# A minibinder against a Comamonas DUF3168 protein

The target, a DUF3168 domain-containing protein from Comamonas: MTVPFYRVAKASPAVLAVLGDPEPRIYPWGENDDEECAYPYVTFRTDLLPSNVLAGRACADEGQLSIDIWAQSDQSAKAVRDALRNAIELHCYINTIRDMGRDPSTRSYRISLDVSWWVRRT

The starting binder, 89 residues long: SHHIMFIKRKEFEKNREKILNIMRETIKKYAPDKSYEVDEKYKDLGIRLYPLSNGIQMIEFNGYSKKVLEKIDEALEKAGIKAFYETDN

Here is the predicted structure of the unmutated complex.
């Protein structure tokens, strides 16, 4: 998996301010039922689509990135959303941002982003 | 070159020796001129292990090619161990 979401987000001071410094609370694979998680935090999942290979040279991979922001308040979720959007918007195309409100199973606030990310092959 | 790999902490602890052996064998095969010691005492020379919150083990790779990480991930997948990685170059 080569989409550099974590690395790009970590480089943003605004992201560190809301998700933790020096290691922001950004985790792959969605939820982890076995671990306590300090709010706010972010989970993400990726599906990397194969690129076309032309004349023995790959052009780029497209990664579909599903990002979930989990927070204890609507204001906190929106602060994380703004920090993440500003950090990543120059690196990808944000397809949708959905305010999911209070998730009934976790009773936390959730905002979801769907993002198309192109990664150059080397 | 700086690369990172994430493995669920419980998976890493359950399979610690298997994962470390896979990494050592892969490095020996694809980067034979590099150190293959994989513990905290070699943090500055190549590989650093440390946990993150939310049950994730992070592994940092300094001075290894993208190909080495790809081969490690391939070998872990064959062993039934799921990992996520990001490469620098």
């Amino acid at each position: 998996m080569t989409v550099p979401f974590y690395r790009v987000a970590k480089a943003s001071p605004a992201v560190l301010a809301v998700l933790g410094d020096p290691e922001p609370r950004i985790y792959p694979w969605g939820e982890n039922d076995d671990e306590e998680c300090a709010y706010p935090y972010v989970t993400f999942r990726t599906d990397l689509l194969p690129s076309n290979v032309l004349a023995g040279r790959a052009c780029a991979d497209e990664g579909q990135l599903s990002i979930d922001i989990w927070a204890q308040s609507d204001q906190s979720a929106k602060a994380v959303r703004d920090a993440l959007r500003n950090a990543i918007e120059l690196h990808c195309y944000i397809n949708t941002i959905r305010d999911m409100g209070r998730d009934p199973s976790t009773r936390s606030y959730r905002i979801s982003l769907d993002v198309s990310w192109w990664v150059r092959r080397t | 070159s700086h690369h990172i790999m994430f493995i669920k902490r419980k998976e890493f602890e359950k399979n610690r020796e298997k994962i470390l052996n896979i990494m050592r064998e892969t490095i020996k095969k694809y980067a034979p001129d590099k150190s293959y010691e994989v513990d905290e005492k070699y943090k500055d020379l190549g590989i650093r292990l440390y946990p993150l919150s939310n049950g994730i083990q992070m592994i940092e790779f300094n001075g290894y090619s993208k190909k080495v990480l790809e081969k490690i991930d391939e070998a872990l997948e064959k062993a039934g161990i799921k990992a996520f990685y990001e490469t620098d170059n």

The target site spans the N-terminal segment and first helix, a strand bearing Tyr27, the acidic loop after it, and a region around Arg120. Nothing here was made or tested in a laboratory, so all structures and binding effects are predictions.

Each trial changes the parent, the best binder so far. The first parent is the starting design, which the model cannot place reliably on the target.

## The binder's tail, strands and second helix

Trial 1 changes Glu86 to Asn in the binder's C-terminal loop and is predicted to impair binding. The side chain loses length and charge, but neither version docks convincingly, so no contact explains the result.

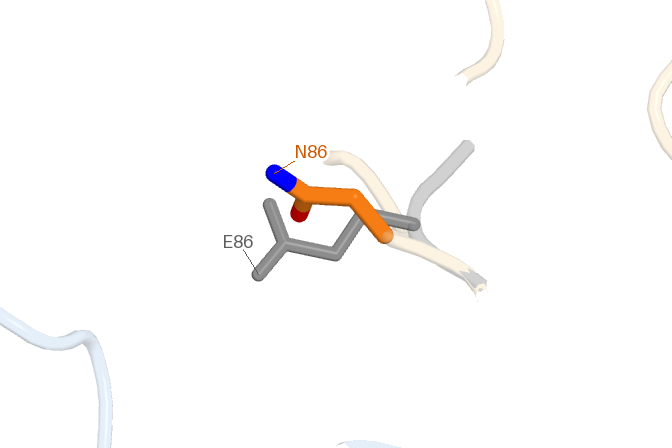
Glu86 to Asn, with the old binder laid onto the new pose and no target residue near enough to draw; close-ups show old side chains in gray, new ones in orange and target residues in blue. Only one of the repeated predictions is pictured each time, with dashes for its possible hydrogen bonds; a bond that most other predictions lack is treated as absent in the text.

In trial 2, Ile56 to Leu in the third strand is computed to be unfavorable. Placement remains uncertain. Isoleucine's β-branched shape generally suits strands, which may account for the preference.

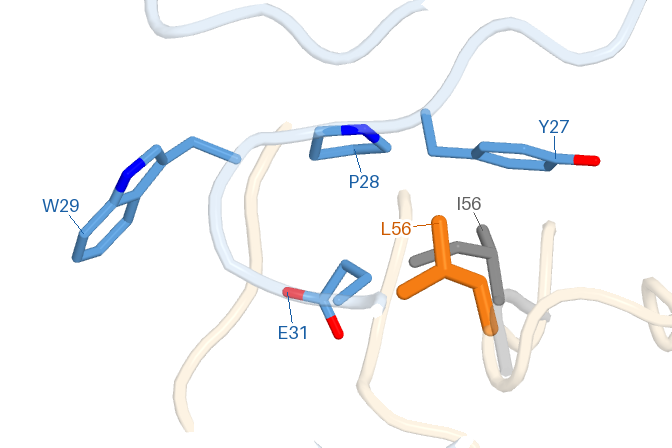
Ile56 to Leu, with target Tyr27, Pro28, Trp29 and Glu31.

Trial 3, Ile7 to Leu in the first strand, leaves predicted binding about the same. The swap preserves size and hydrophobicity, and the binder still finds no dependable position.

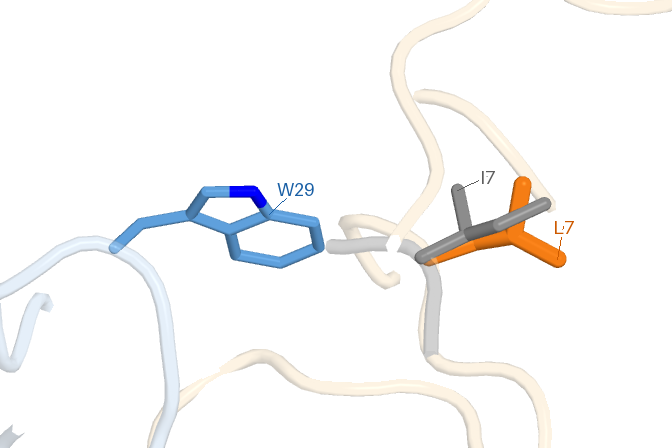
Ile7 to Leu, with target Trp29.

Lys66 to His in the second helix, trial 4, is computed to be roughly neutral. Removing most of this positive charge does not settle the docking.

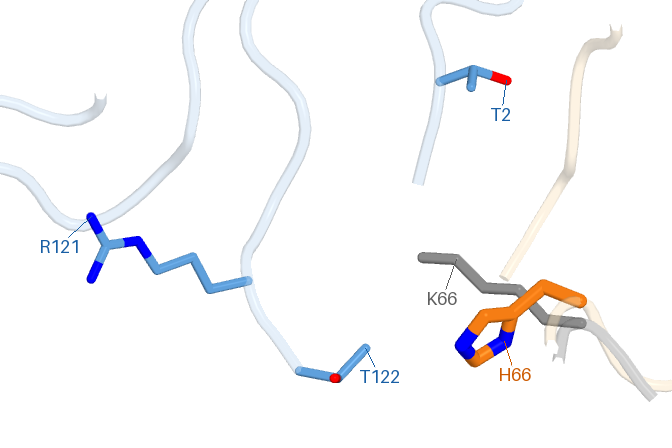
Lys66 to His, with target Thr2, Arg121 and Thr122.

Trial 5 tries Glu86 to Leu, which is expected to reduce affinity. With no reliable complex the cause is unclear, though both polar and hydrophobic replacements now fare worse than the carboxylate.

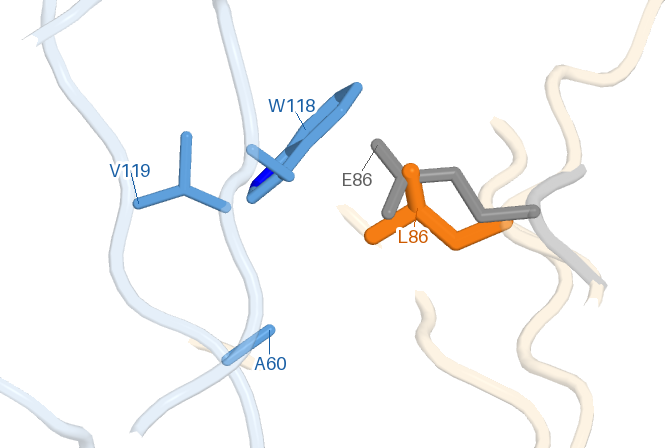
Glu86 to Leu, with the old binder laid onto the new pose, near target Ala60, Trp118 and Val119.

## The turn facing target Tyr27

Trial 6 changes Ser53 to Gly at the end of the second strand and is predicted to boost binding greatly. The model now places the binder with confidence, yet Gly53 only grazes the target's Tyr27. The benefit is probably indirect: glycine allows backbone angles and close approaches that serine resists, which may let the adjoining turn fit the target. This variant becomes the parent.

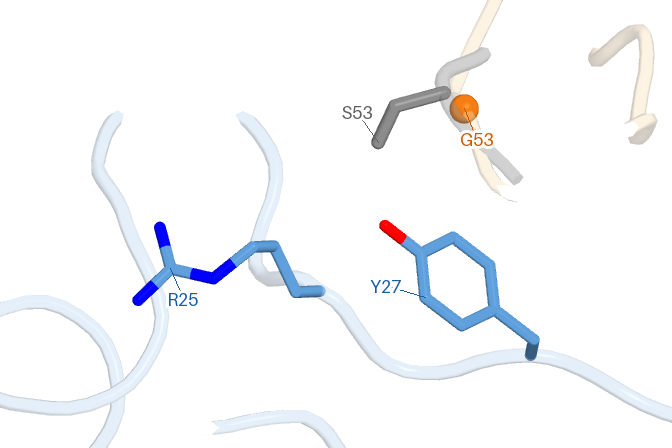
Ser53 to Gly, with target Arg25 and Tyr27.

In trial 7, Asn54 to Arg in that turn has little effect on expected affinity. Asparagine lies against the target's Tyr27 and Cys37 and hydrogen bonds to the backbone of Asp33. Arginine keeps the packing, extends it to Asn32 and Tyr41, and bonds to the Asn32 backbone instead. One hydrogen-bond donor seems to substitute for another, and the parent keeps Asn54.

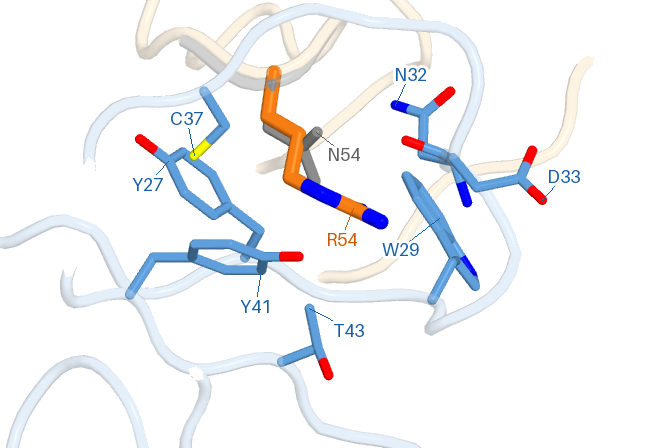
Asn54 to Arg, with target Tyr27, Asn32, Asp33, Cys37 and Tyr41.

## The binder's first strand and the target's N-terminal region

Trial 8, His2 to Glu, makes the binder far less likely to bind, by the model. Histidine hydrogen bonds to the target's Arg7 through both backbone and side chain, whereas the variant has no trustworthy placement. An acid might seem well suited to a neighboring arginine, and the contacts do not explain the loss.

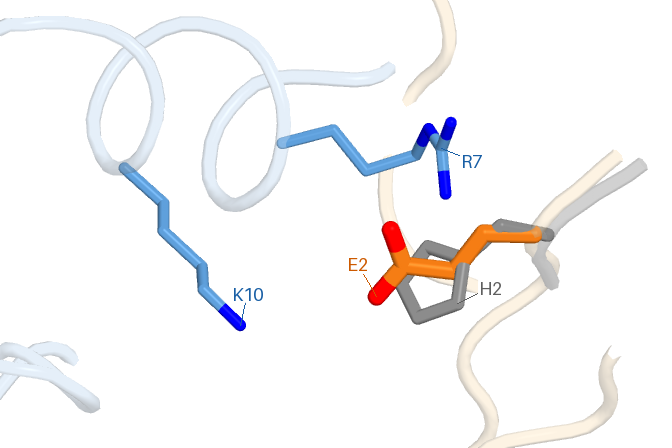
His2 to Glu, laid onto the parent's pose, with target Arg7 and Lys10.

Ile7 to Tyr, trial 9, is computed to be strongly unfavorable. Isoleucine only brushes the target's Trp29, yet the docking becomes uncertain without it. A bulky ring with a hydroxyl may disturb the binder's own packing.

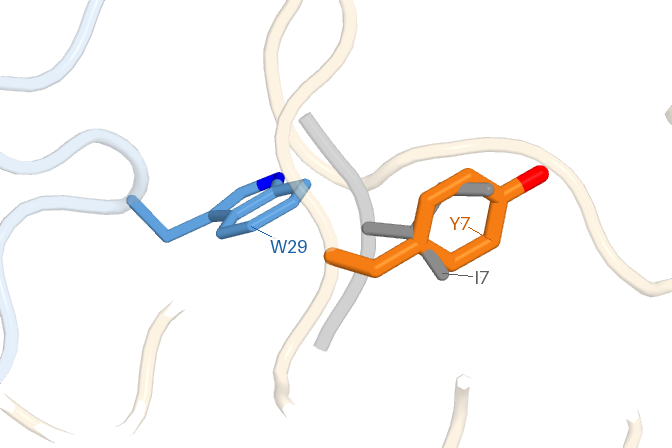
Ile7 to Tyr, laid onto the parent's pose, with target Trp29.

Trial 10 combines Glu60 to Trp in the third strand with Lys82 to Ser and Tyr85 to Trp in the C-terminal loop, and is predicted to diminish binding. Trp60 removes a like-charge pairing with the target's Glu23 and rests on its Arg7. Ser82 gives up lysine's contact with target Trp29, while position 85 still bonds to target Thr2 through its backbone.

Elsewhere, the binder's Asn54 gains a backbone hydrogen bond to target Asn32, but its His2 loses the side-chain bond to Arg7. Salt bridges from binder Lys8 to target Glu31 and binder Arg48 to target Glu23 also go. No single change can be blamed.

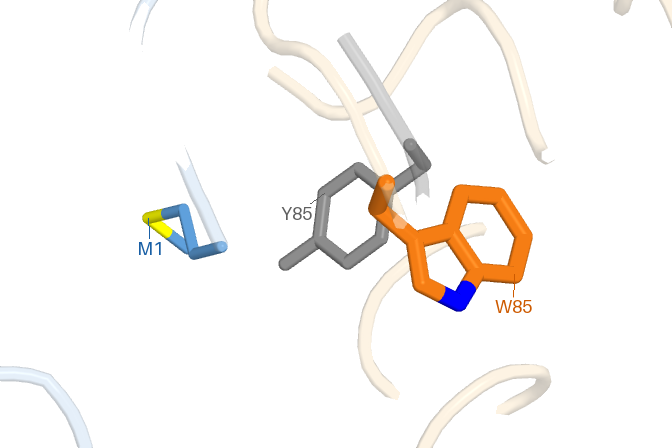
Tyr85 to Trp, with target Met1.

## Contacts with the target's backbone

In trial 11, Gly55 to Tyr in the turn is expected to reduce affinity sharply. Glycine's backbone hydrogen bonds to the target's Glu35, and with tyrosine the binder no longer docks reliably. The turn probably needs glycine's flexibility, its small size, or both.

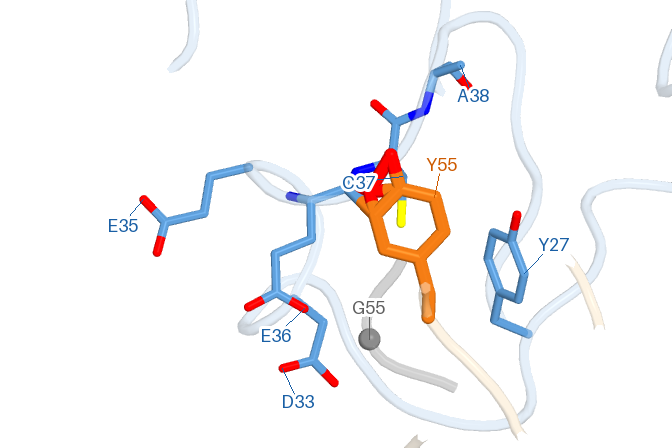
Gly55 to Tyr, with target Tyr27, Asp33, Glu35 and Cys37.

Trial 12 changes Glu86 to Met and is predicted to impair binding severely, leaving the placement in doubt. In the parent, glutamate nestles against the target's Pro4, Tyr6 and Arg7 and hydrogen bonds to the backbone of Phe5, Tyr6 and Arg7. It appears to cap the start of that helix, where exposed amide groups welcome a negative charge. Methionine, leucine and asparagine all lack that charge, which fits all three results.

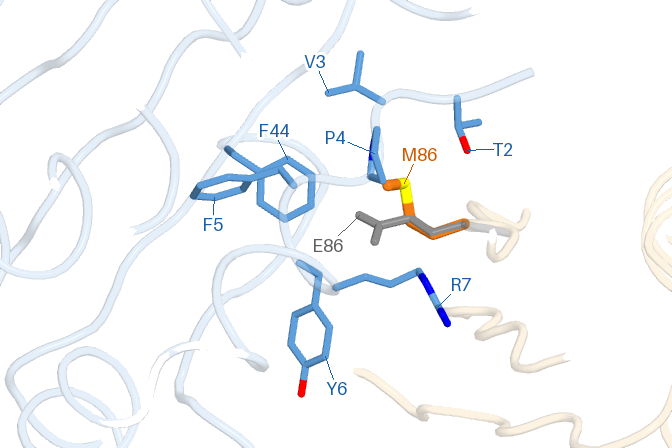
Glu86 to Met, laid onto the parent's pose, with target Pro4, Phe5, Tyr6 and Arg7.

Asn54 to Glu, trial 13, is computed to be highly unfavorable, and the docking is again unresolved. Unlike asparagine or arginine, glutamate's side chain cannot donate a hydrogen bond to a backbone carbonyl. It may also be repelled by the target's Asp33 and Glu35.

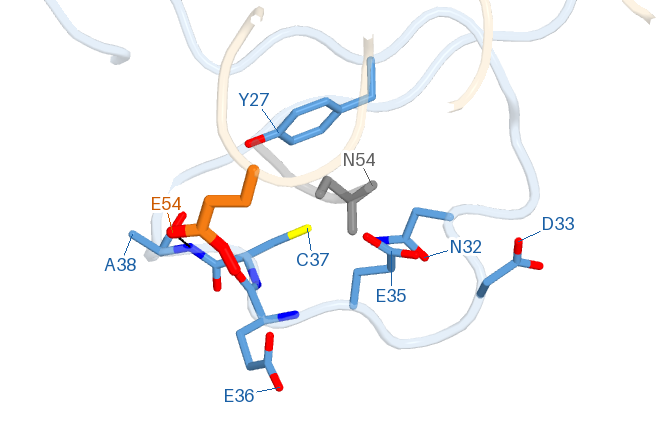
Asn54 to Glu, with target Tyr27, Asp33, Glu35 and Cys37.

## Around target Thr2, Arg7 and Arg120

Trial 14, Phe84 to Leu in the C-terminal loop, is predicted to improve binding. Phenylalanine contacts the target's Thr2, Pro28, Trp29 and Phe44, while leucine sits against Met1, Thr2 and Trp29. The binder's Tyr85 and Thr87 now form backbone-to-backbone hydrogen bonds with Thr2, and Thr87 also meets Met1.

The smaller side chain may let the two chain ends pair more closely. That apparently outweighs losing the His2 side-chain bond to target Arg7, the Lys8 salt bridge to target Glu31 and the Leu52 contact with target Glu23. Leu84 is carried forward.

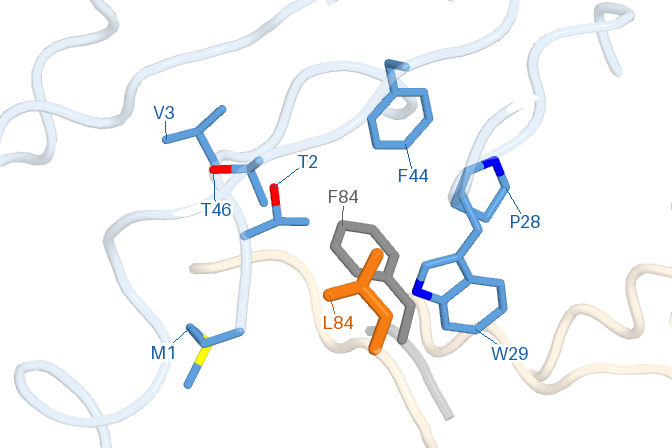
Phe84 to Leu, with target Met1, Thr2, Pro28, Trp29 and Phe44.

Trial 15 makes His2 to Glu and Ile4 to Val in the first strand, plus Tyr50 to Val in the second, and the result is much less likely to bind, by the model. The binder docks differently. Positions 2 and 4 leave the target's Arg7 and Tyr6 for its Arg120, where Glu2 forms a salt bridge, and Val50 loses tyrosine's contact with target Glu23. Glu2 is a suspect after trial 8, but the smaller valines may contribute.

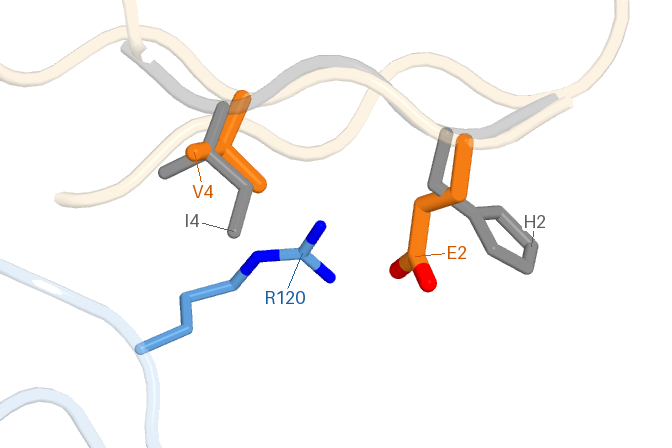
Ile4 to Val and His2 to Glu, with the old binder laid onto the new pose, near target Arg120.

In trial 16, His2 to Leu, Asn62 to Arg and Lys66 to Glu are together expected to enhance affinity. Leu2 keeps the backbone hydrogen bond to the target's Arg7, so histidine itself seems dispensable. Position 62, in the third strand, has no lasting target contact before or after. Glu66 forms a salt bridge with the target's Arg120, where lysine had no steady partner. That pairing is a plausible source of the gain, though none of these changes is tested alone. All three enter the parent.

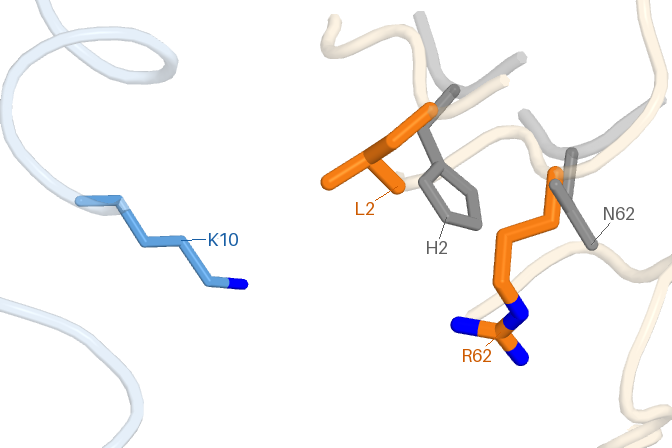
His2 to Leu and Asn62 to Arg, with target Lys10.

## The turn and the binder's framework

Trial 17, Asn54 to Ile, is predicted to diminish binding substantially. Isoleucine still touches the target's Tyr27 and Cys37, adds Asn32 and keeps the main-chain bond to Glu35. However, asparagine's side-chain hydrogen bonds to the backbone of target Glu31 and Asp33 disappear, and some contacts around the target's first helix shift. With the arginine and glutamate results, this suggests that the position needs a side-chain donor.

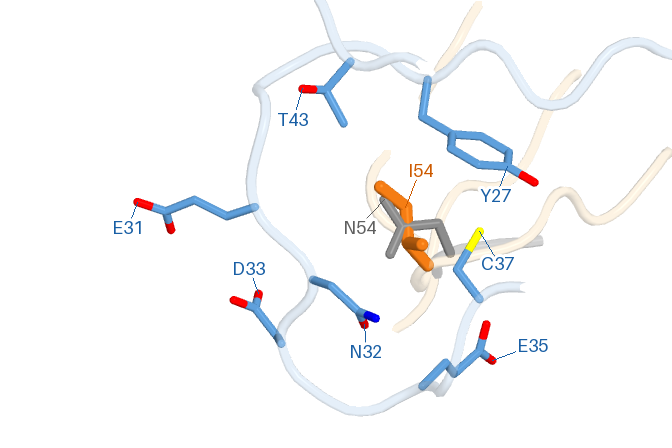
Asn54 to Ile, with target Tyr27, Glu31, Asp33, Glu35 and Cys37.

Met23 to Ile in the binder's first helix, trial 18, is computed to be unfavorable. Neither residue holds a contact with the target. The binder's Ile56 loses touch with target Tyr27 while its Glu86 picks up target Val3, so a β-branched residue in this helix may subtly shift the fold.

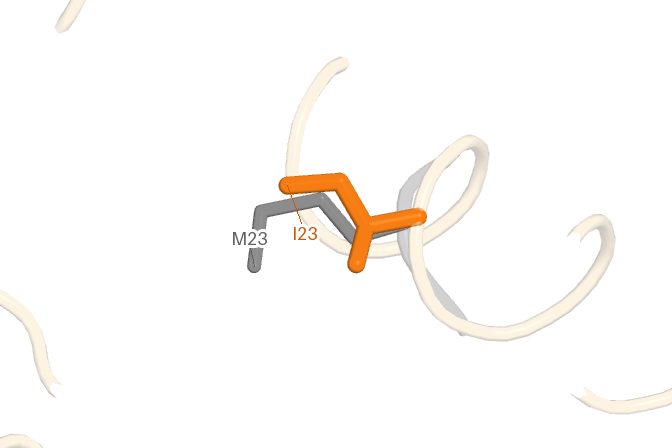
Met23 to Ile, with no target residue near enough to draw.

Trial 19 changes Ile7 to Thr and is expected to reduce affinity markedly. The binder loses its defined placement, which isoleucine's slight contact with target Trp29 hardly explains. Since threonine and tyrosine both fare badly, this position probably supports the fold best with a mid-sized aliphatic residue. Leucine's neutral result agrees, although it comes from an uncertainly docked parent.

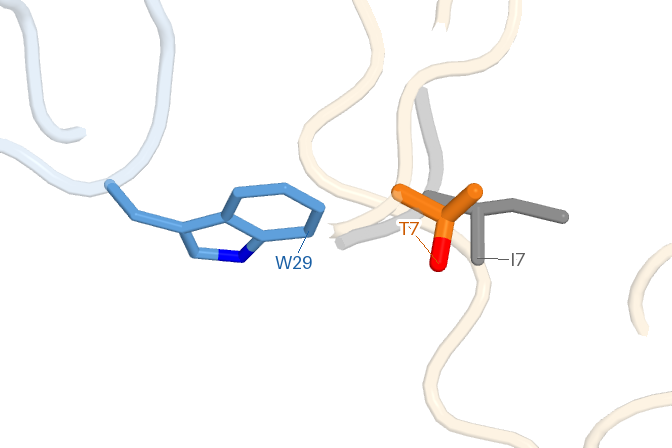
Ile7 to Thr, laid onto the parent's pose, with target Trp29.

## What the target wants from a binder

The best design comes from trial 16 and carries His2 to Leu, Ser53 to Gly, Asn62 to Arg, Lys66 to Glu and Phe84 to Leu. It has a confidently modelled interface and is far more likely to bind than the start, by the model.

Its sequence: SLHIMFIKRKEFEKNREKILNIMRETIKKYAPDKSYEVDEKYKDLGIRLYPLGNGIQMIEFRGYSEKVLEKIDEALEKAGIKALYETDN

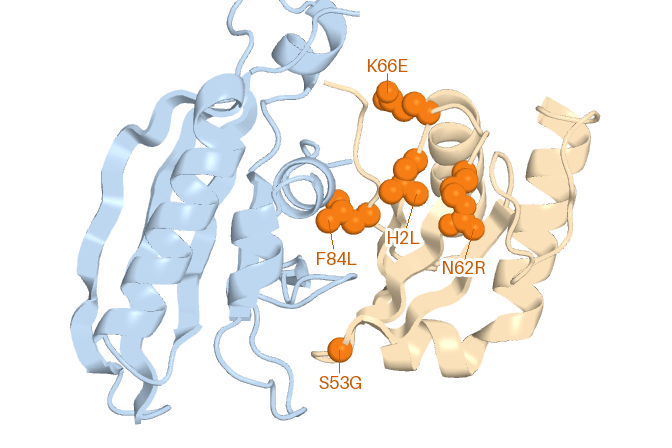
The final complex, with the target in pale blue, the binder in pale orange and side chains that differ from the start as orange spheres.

The predictions favor a hydrophobic sheet face, with binder Ile4, Phe6, Leu52, Ile56 and Met58 covering target Tyr6, Tyr27, Pro28 and Trp29. Salt bridges surround it, joining binder Lys8, Arg48, Glu60, Glu66 and Asp88 to target Glu31, Glu23, Lys10, Arg120 and Arg7, respectively. Most of these contacts are not probed individually.

The clearest predicted preferences lie where the binder meets the target's backbone. At the acidic loop, they favor glycine at binder positions 53 and 55, flanking a hydrogen-bond donor such as asparagine or arginine at 54. At the target's N-terminus, they favor glutamate at binder position 86 to cap the helix, and leucine over phenylalanine at 84, beside the backbone pairing with target Thr2.

The predictions argue against an acidic or purely hydrophobic residue at binder position 54, bulk at 55, loss of the carboxylate at 86 and glutamate at 2. They also favor keeping Ile7 and Met23, which appear to matter despite little or no target contact.